Designing a minibinder against a GrdX family protein

A methionine sits on a helix of the target, a GrdX family protein from Zhenpiania hominis, at a site mixing hydrophobic and charged side chains. Every structure and binding outcome described here is computed rather than measured.

Target sequence: MCYMIITNNPEVERYVKRKKKQFIVSKRNGTVKEVVMETRRLLMEGWSLVCDPLGGRKERANPYLTVVVGRNGTLESITCDVLRVEQLLDIYYRNRSYLEGLSERQRMDYSAIDCSLTCGALDKL

Starting binder, 69 residues: NKEFKKRLEDLIEFFVKILKRFKKSPQYEKSLKQFVKLFLFLLKKYGGDSASFISEDDLVEFFESKVNQ

The two are predicted to dock like this:
Amino acid sequence: MCYMIITNNPEVERYVKRKKKQFIVSKRNGTVKEVVMETRRLLMEGWSLVCDPLGGRKERANPYLTVVVGRNGTLESITCDVLRVEQLLDIYYRNRSYLEGLSERQRMDYSAIDCSLTCGALDKL
Amino acid sequence: NKEFKKRLEDLIEFFVKILKRFKKSPQYEKSLKQFVKLFLFLLKKYGGDSASFISEDDLVEFFESKVNQ
């Protein structure tokens, strides 16, 4: 199965390239917005989400986001994915001022949280 | 504002491309309606008073027109 990981989190990029070399990483520079825009592009090409990017958590504003996609989505699955991706973008915009004001220490903590969620998600693949 | 307008324009392109790709799917009408509901939700949440005049049927017609171009 062909998977791609879209992330703005350098810790996820490092982890995948070291420990999960079977996955392709598309590193985006910038915010959650850049990750969402690339995910939209892949959904438009027929990719689908294969993991819950919130990890089953209700919501937590995080300056980092990691999305995992696979091939051969159906319209029904892609429709659900669109709703999920737009929810992620909404969380980002509702919290943008807070996220942009984070210290480097806080950003490192958030990066570790996102990487932990990603590691758990990739282990189930 | 200009940032919000750009967000909506990008979202329109996104929905139209997915709908065009799956135009012949038996789930097409259901997915169109779900996309319209999401778009309308965003318009009402962020679009101010001008969004109150837009119905789901208006948006269905709009997106179907774009899909059939």

Changes always name binder residues. Each variant is made from and compared with the current lead, initially the starting binder.

1. Problem: What do R7W and K45E do? Solution: Predicted binding stays about the same, and neither is kept. W7 extends arginine's contact with target Y93 to L89 and D90, and hydrogen-bonds to target E86. Binder E45 trades a salt bridge with target D90 for one with R94. Lost contacts at binder R21 and S25 may offset these gains.

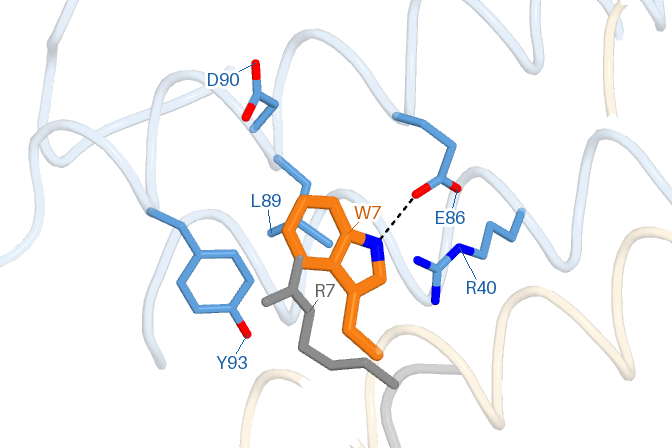
R7W beside target E86, L89, D90 and Y93, with the old side chain gray, the new one orange and target residues blue. Only one of the repeated predictions is pictured each time, with dashes for its possible hydrogen bonds; a bond that most other predictions lack is treated as absent in the text.

2. Problem: How do F14E, Q27I, S31Y and K45R fare? Solution: They are predicted to diminish binding sharply, leaving no reliable docking. F14 lay against target R40, L43, M44 and V82, a largely hydrophobic patch where charge may be costly. Tyrosine might also crowd the spot where S31 hydrogen-bonded to target T79.

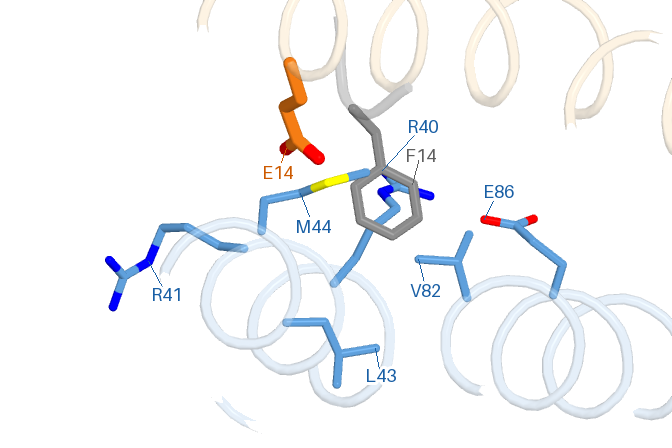
F14E near target R40, L43, M44 and V82.

3. Problem: What follows from E3L, D10N, F14I and R21H? Solution: The predicted effect is strongly negative, and the binder's placement becomes uncertain. Leucine cannot keep E3's salt bridge to target R96, and histidine may not reach the backbone of target E45 as R21 did.

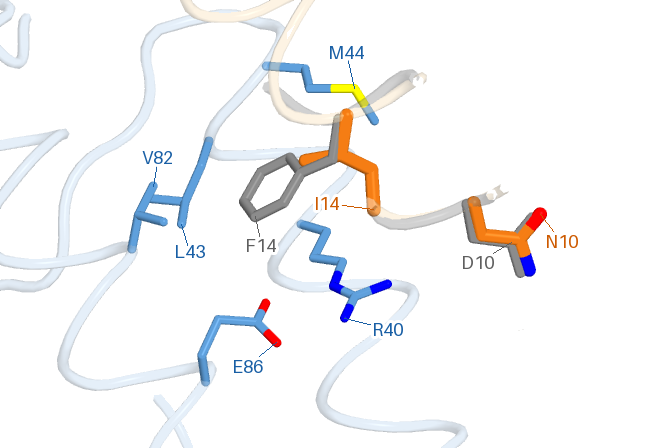
F14I and D10N laid onto the lead's pose, near target R40 and M44.

4. Problem: What about R7F, F22N and L38F? Solution: The modelled interaction gets weaker. F7 touches target L89 and Y93, and F38 retains leucine's partners. N22 keeps target L75 but loses I78, while binder R21 loses its backbone hydrogen bond. These losses may outweigh the added contacts.

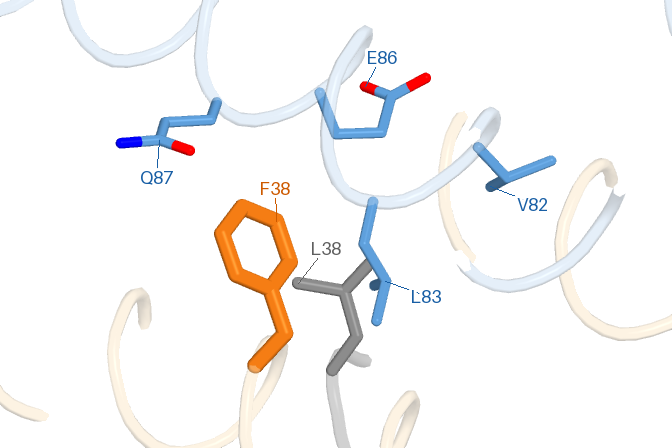
L38F beside target L83 and E86.

5. Problem: What happens when R7W accompanies F22Y? Solution: The pair is predicted to boost binding and enters the current lead. Where arginine lay against target Y93, tryptophan's broad ring also covers L89 and D90, and its NH can supply the hydrogen bond to E86. Y22 retains target L75. Since R7W also appears in the neutral first variant, its companion seems to matter.

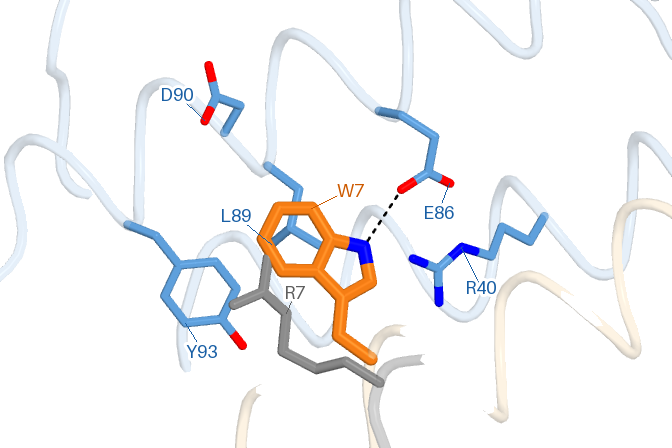
R7W among target E86, L89, D90 and Y93.

6. Problem: How does the lead respond to E3D, F35D and Y46W? Solution: Modelled binding gets much weaker. The shorter D3 loses target R96. D35 hydrogen-bonds to target T79 but gives up phenylalanine's packing against T79 and V82. W46 takes over target L89, D90 and Y93 from W7, suggesting that the tryptophans compete for one surface.

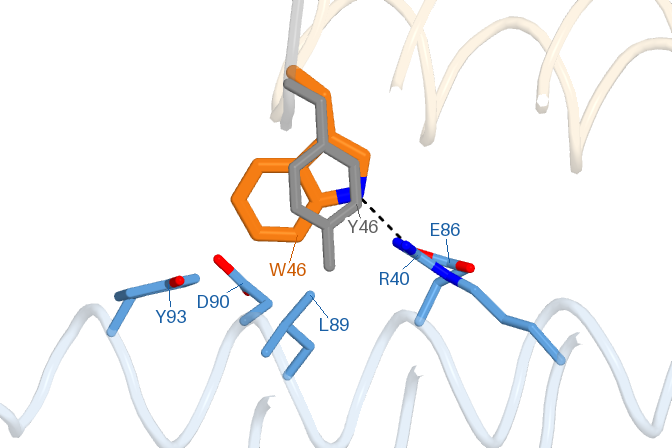
Y46W near target E86, L89, D90 and Y93, with the old binder laid onto the new pose.

7. Problem: What comes of F15Y, R21Q and Y22P? Solution: The predicted effect is heavily negative, with no dependable complex. Proline probably disrupts the first helix where Y22 met target L75. Glutamine may also fall short of R21's hydrogen bonds to the backbone of target M44 and E45.

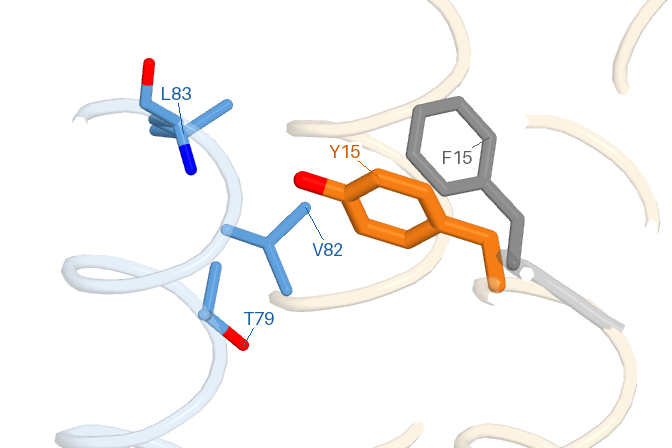
F15Y laid onto the lead's pose, near target T79, V82 and L83.

8. Problem: What do L11T and F35Y bring? Solution: They are predicted to diminish binding greatly, and the docking is unresolved. Threonine offers less hydrophobic surface than L11 laid against target E86. Tyrosine adds a hydroxyl that may fit poorly where F35 met target T79 and V82.

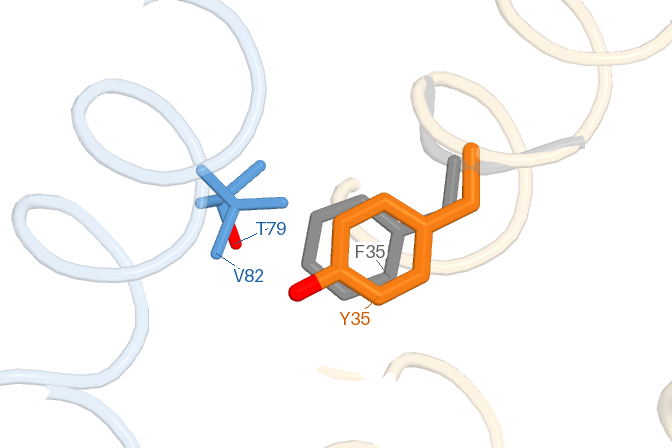
F35Y beside target T79 and V82.

9. Problem: What is the effect of K6E, R21K, S25D and D49E? Solution: The modelled interaction gets stronger, and all are carried forward. Position 6, previously unengaged, now forms a salt bridge with target K33, a plausible source of the gain. K21 keeps the hydrogen bond to target M44's backbone but loses target E45. D25 still touches target L75, and E49 makes no lasting contact.

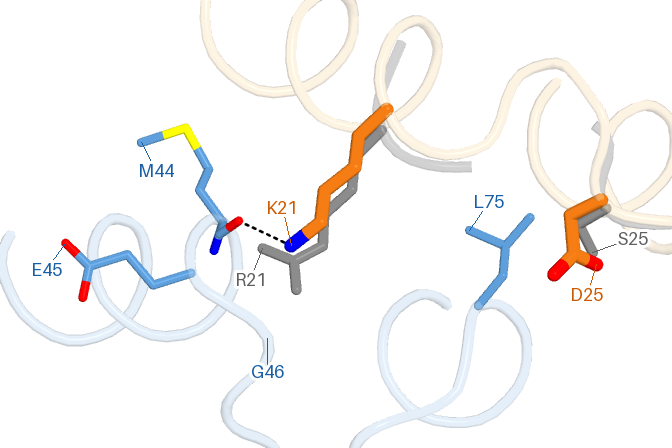
R21K and S25D near target M44, E45 and L75.

10. Problem: How do E6Q, F15M and L38K compare? Solution: Predicted binding falls steeply. Neutral Q6 loses target K33. K38 brings charge beside hydrophobic target L83 and drops leucine's contact with E86. Although M15 adds target T79, binder S31 loses that residue and W7 loses target Y93, suggesting a shifted fit.

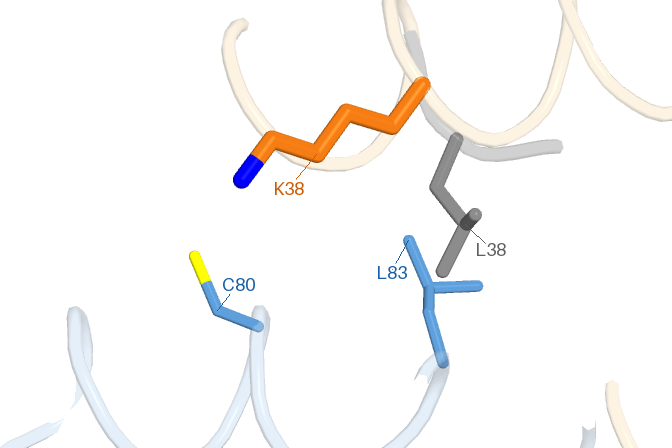
L38K near target C80 and L83, with the old binder laid onto the new pose.

11. Problem: What results from F14S, K17E, D25S and F41K? Solution: The predicted effect is severely negative, and no trustworthy arrangement emerges. F14 and K17 both rested against target M44, so changing them together may unsettle that patch. F41 only grazed target D90, but lysine there could disturb the binder's own fold.

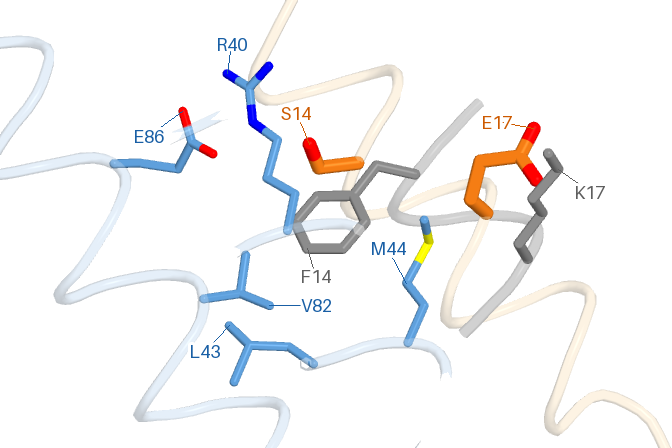
F14S and K17E near target R40, L43 and M44.

12. Problem: And E3T, D25E, S31G and F35L? Solution: The modelled interaction weakens drastically, with the binder's position in doubt. Threonine cannot form E3's salt bridge to target R96. Glycine lacks S31's hydroxyl for target T79, and leucine may cover T79 and V82 less fully than F35.

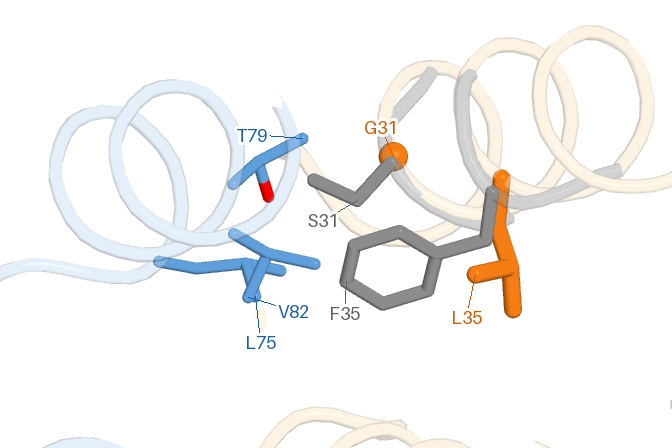
F35L and S31G laid onto the lead's pose, near target L75, T79 and V82.

13. Problem: What do K17S and V60I do? Solution: Predicted binding is essentially unchanged, so the lead stays. Serine touches target M44 as lysine did, suggesting that this contact needs no positive charge. Position 60 has no steady target partner with either side chain.

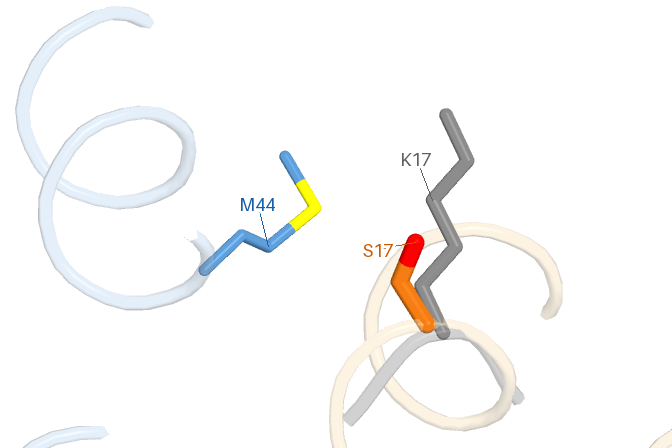
K17S beside target M44.

14. Problem: How do Y22E, L38T and Y46W fare? Solution: They are predicted to diminish binding substantially, without a credible docking. Glutamate suits hydrophobic target L75 and I78 poorly compared with Y22, and threonine shortens L38's reach toward target L83 and E86. Replacing Y46 also removes the hydroxyl available to target D90.

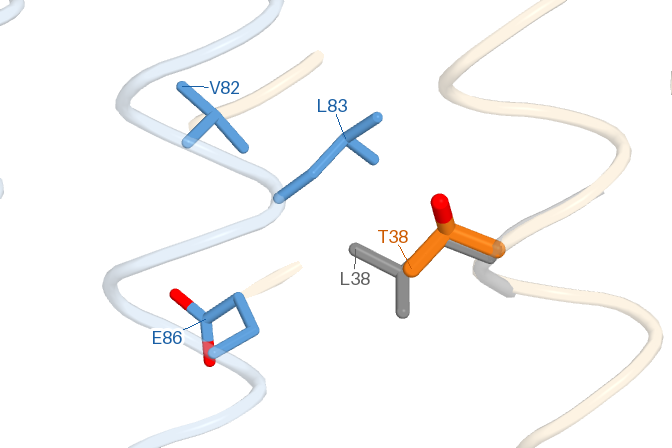
L38T laid onto the lead's pose, near target L83 and E86.

15. Problem: What follows from F14S, F15I and K45E? Solution: The predicted effect is positive, and all join the current lead. Lysine 45 bridged to target D90 but sat near positive R94, whereas glutamate pairs with R94. That may help, although K45E brought no net gain in the first variant. S14 keeps only target M44, and I15 loses target V82. The contacts do not explain why shrinking these residues is tolerated, but F14S alone evidently cannot account for variant 11.

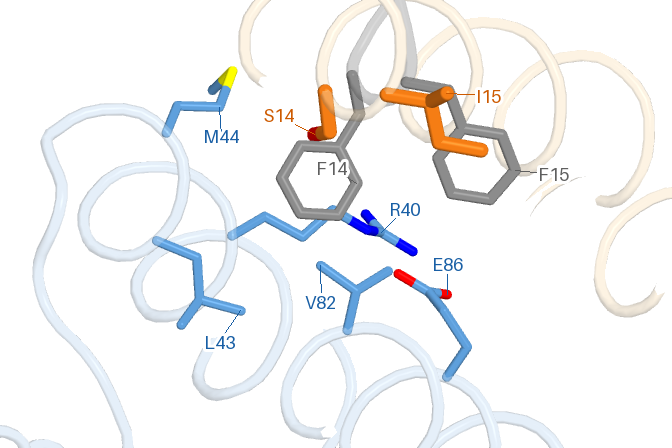
F14S and F15I near target R40, L43, M44 and V82.

16. Problem: What about E3L, D10E and Y22V? Solution: Modelled binding becomes far weaker, and the complex is poorly defined. Leucine forfeits E3's pairing with target R96, and valine may be too short to span target L75 and I78 like Y22. D10 now bridges to target R40; whether glutamate could is unclear.

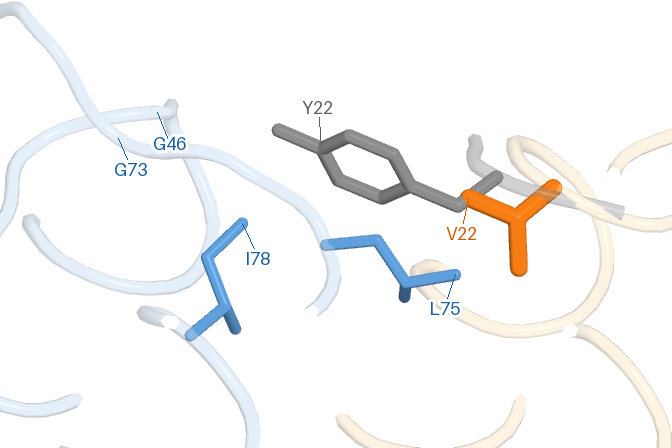
Y22V near target L75 and I78.

17. Problem: What comes of D10S and L38F? Solution: The pair is predicted to diminish binding. Serine only brushes target R40, losing aspartate's salt bridge, and binder E6 separates from target K33. F38 adds target Q87 to L83 and E86, apparently too little to compensate.

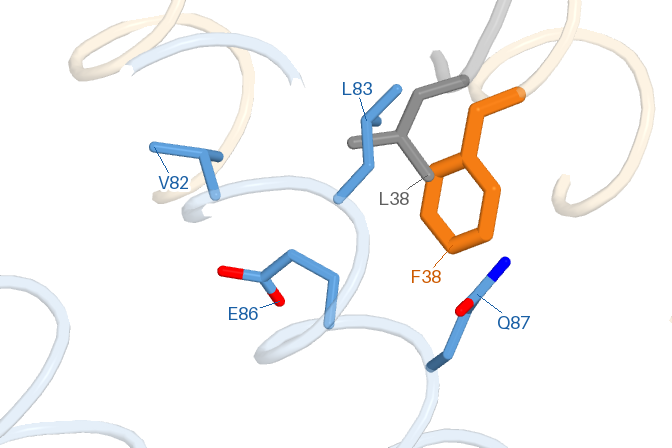
L38F beside target L83, E86 and Q87.

18. Problem: How does the lead take E6D, K30E and F41W? Solution: The predicted effect is neutral, and none is kept. D6 loses target K33, and E30 loses lysine's faint contact with target E76. W41 settles against target D90, which phenylalanine merely skimmed. Either these effects cancel or the K33 bridge contributes little here.

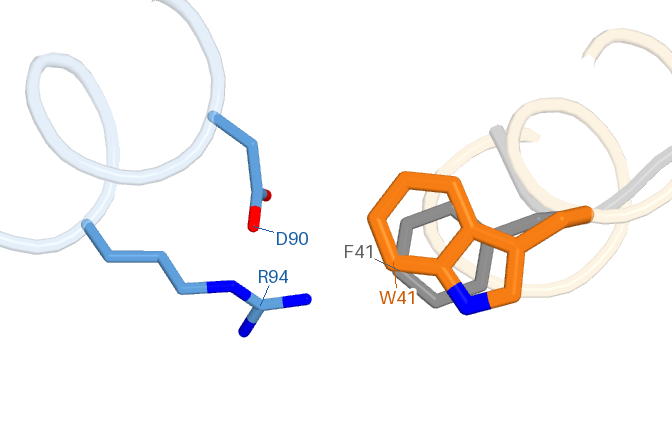
F41W near target D90 and R94.

19. Problem: What do E3Q and L11Q do? Solution: The modelled interaction gets far weaker, with no convincing placement. Q3 lacks the charge that paired with target R96, and Q11 puts a polar group where leucine lay against target E86. Either could be responsible.

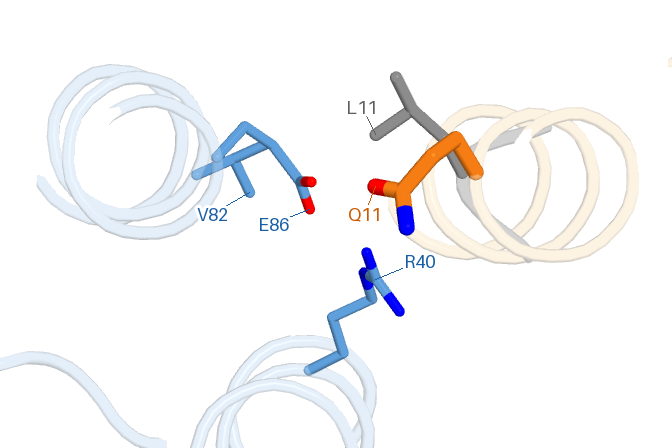
L11Q laid onto the lead's pose, near target R40, V82 and E86.

The best design is variant 15, with a confidently modelled interface and far stronger predicted binding than the start. It carries K6E, R7W, F14S, F15I, R21K, F22Y, S25D, K45E and D49E.

Final sequence: NKEFKEWLEDLIESIVKILKKYKKDPQYEKSLKQFVKLFLFLLKEYGGESASFISEDDLVEFFESKVNQ

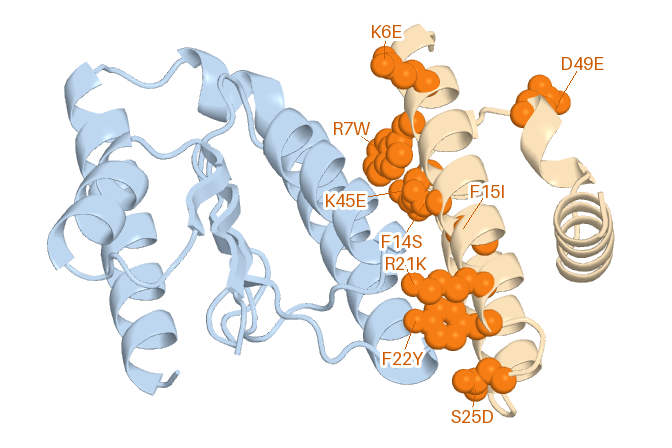
The final complex, target pale blue and binder pale orange, with side chains that differ from the start as orange spheres.

What does this target want? The predictions favor hydrophobic contacts bordered by complementary charges, though grouped changes leave individual contributions uncertain. Binder W7 covers target L89, D90 and Y93 and hydrogen-bonds to E86. Binder L11, I18, Y22, F35 and L38 supply aliphatic or aromatic surface for target M44, L75, I78, V82, L83 and E86. Acidic binder residues 3, 6, 10 and 45 meet target R96, K33, R40 and R94, respectively. Binder S31 and Y46 hydrogen-bond to target T79 and D90, and K21 to the target backbone. Positions 14 and 17 can accept serine in some combinations.

The predictions disfavor variants that replace E3 or F35, make positions 11 or 38 polar, remove the aromatic ring at 22, or add a tryptophan at 46 to compete with W7.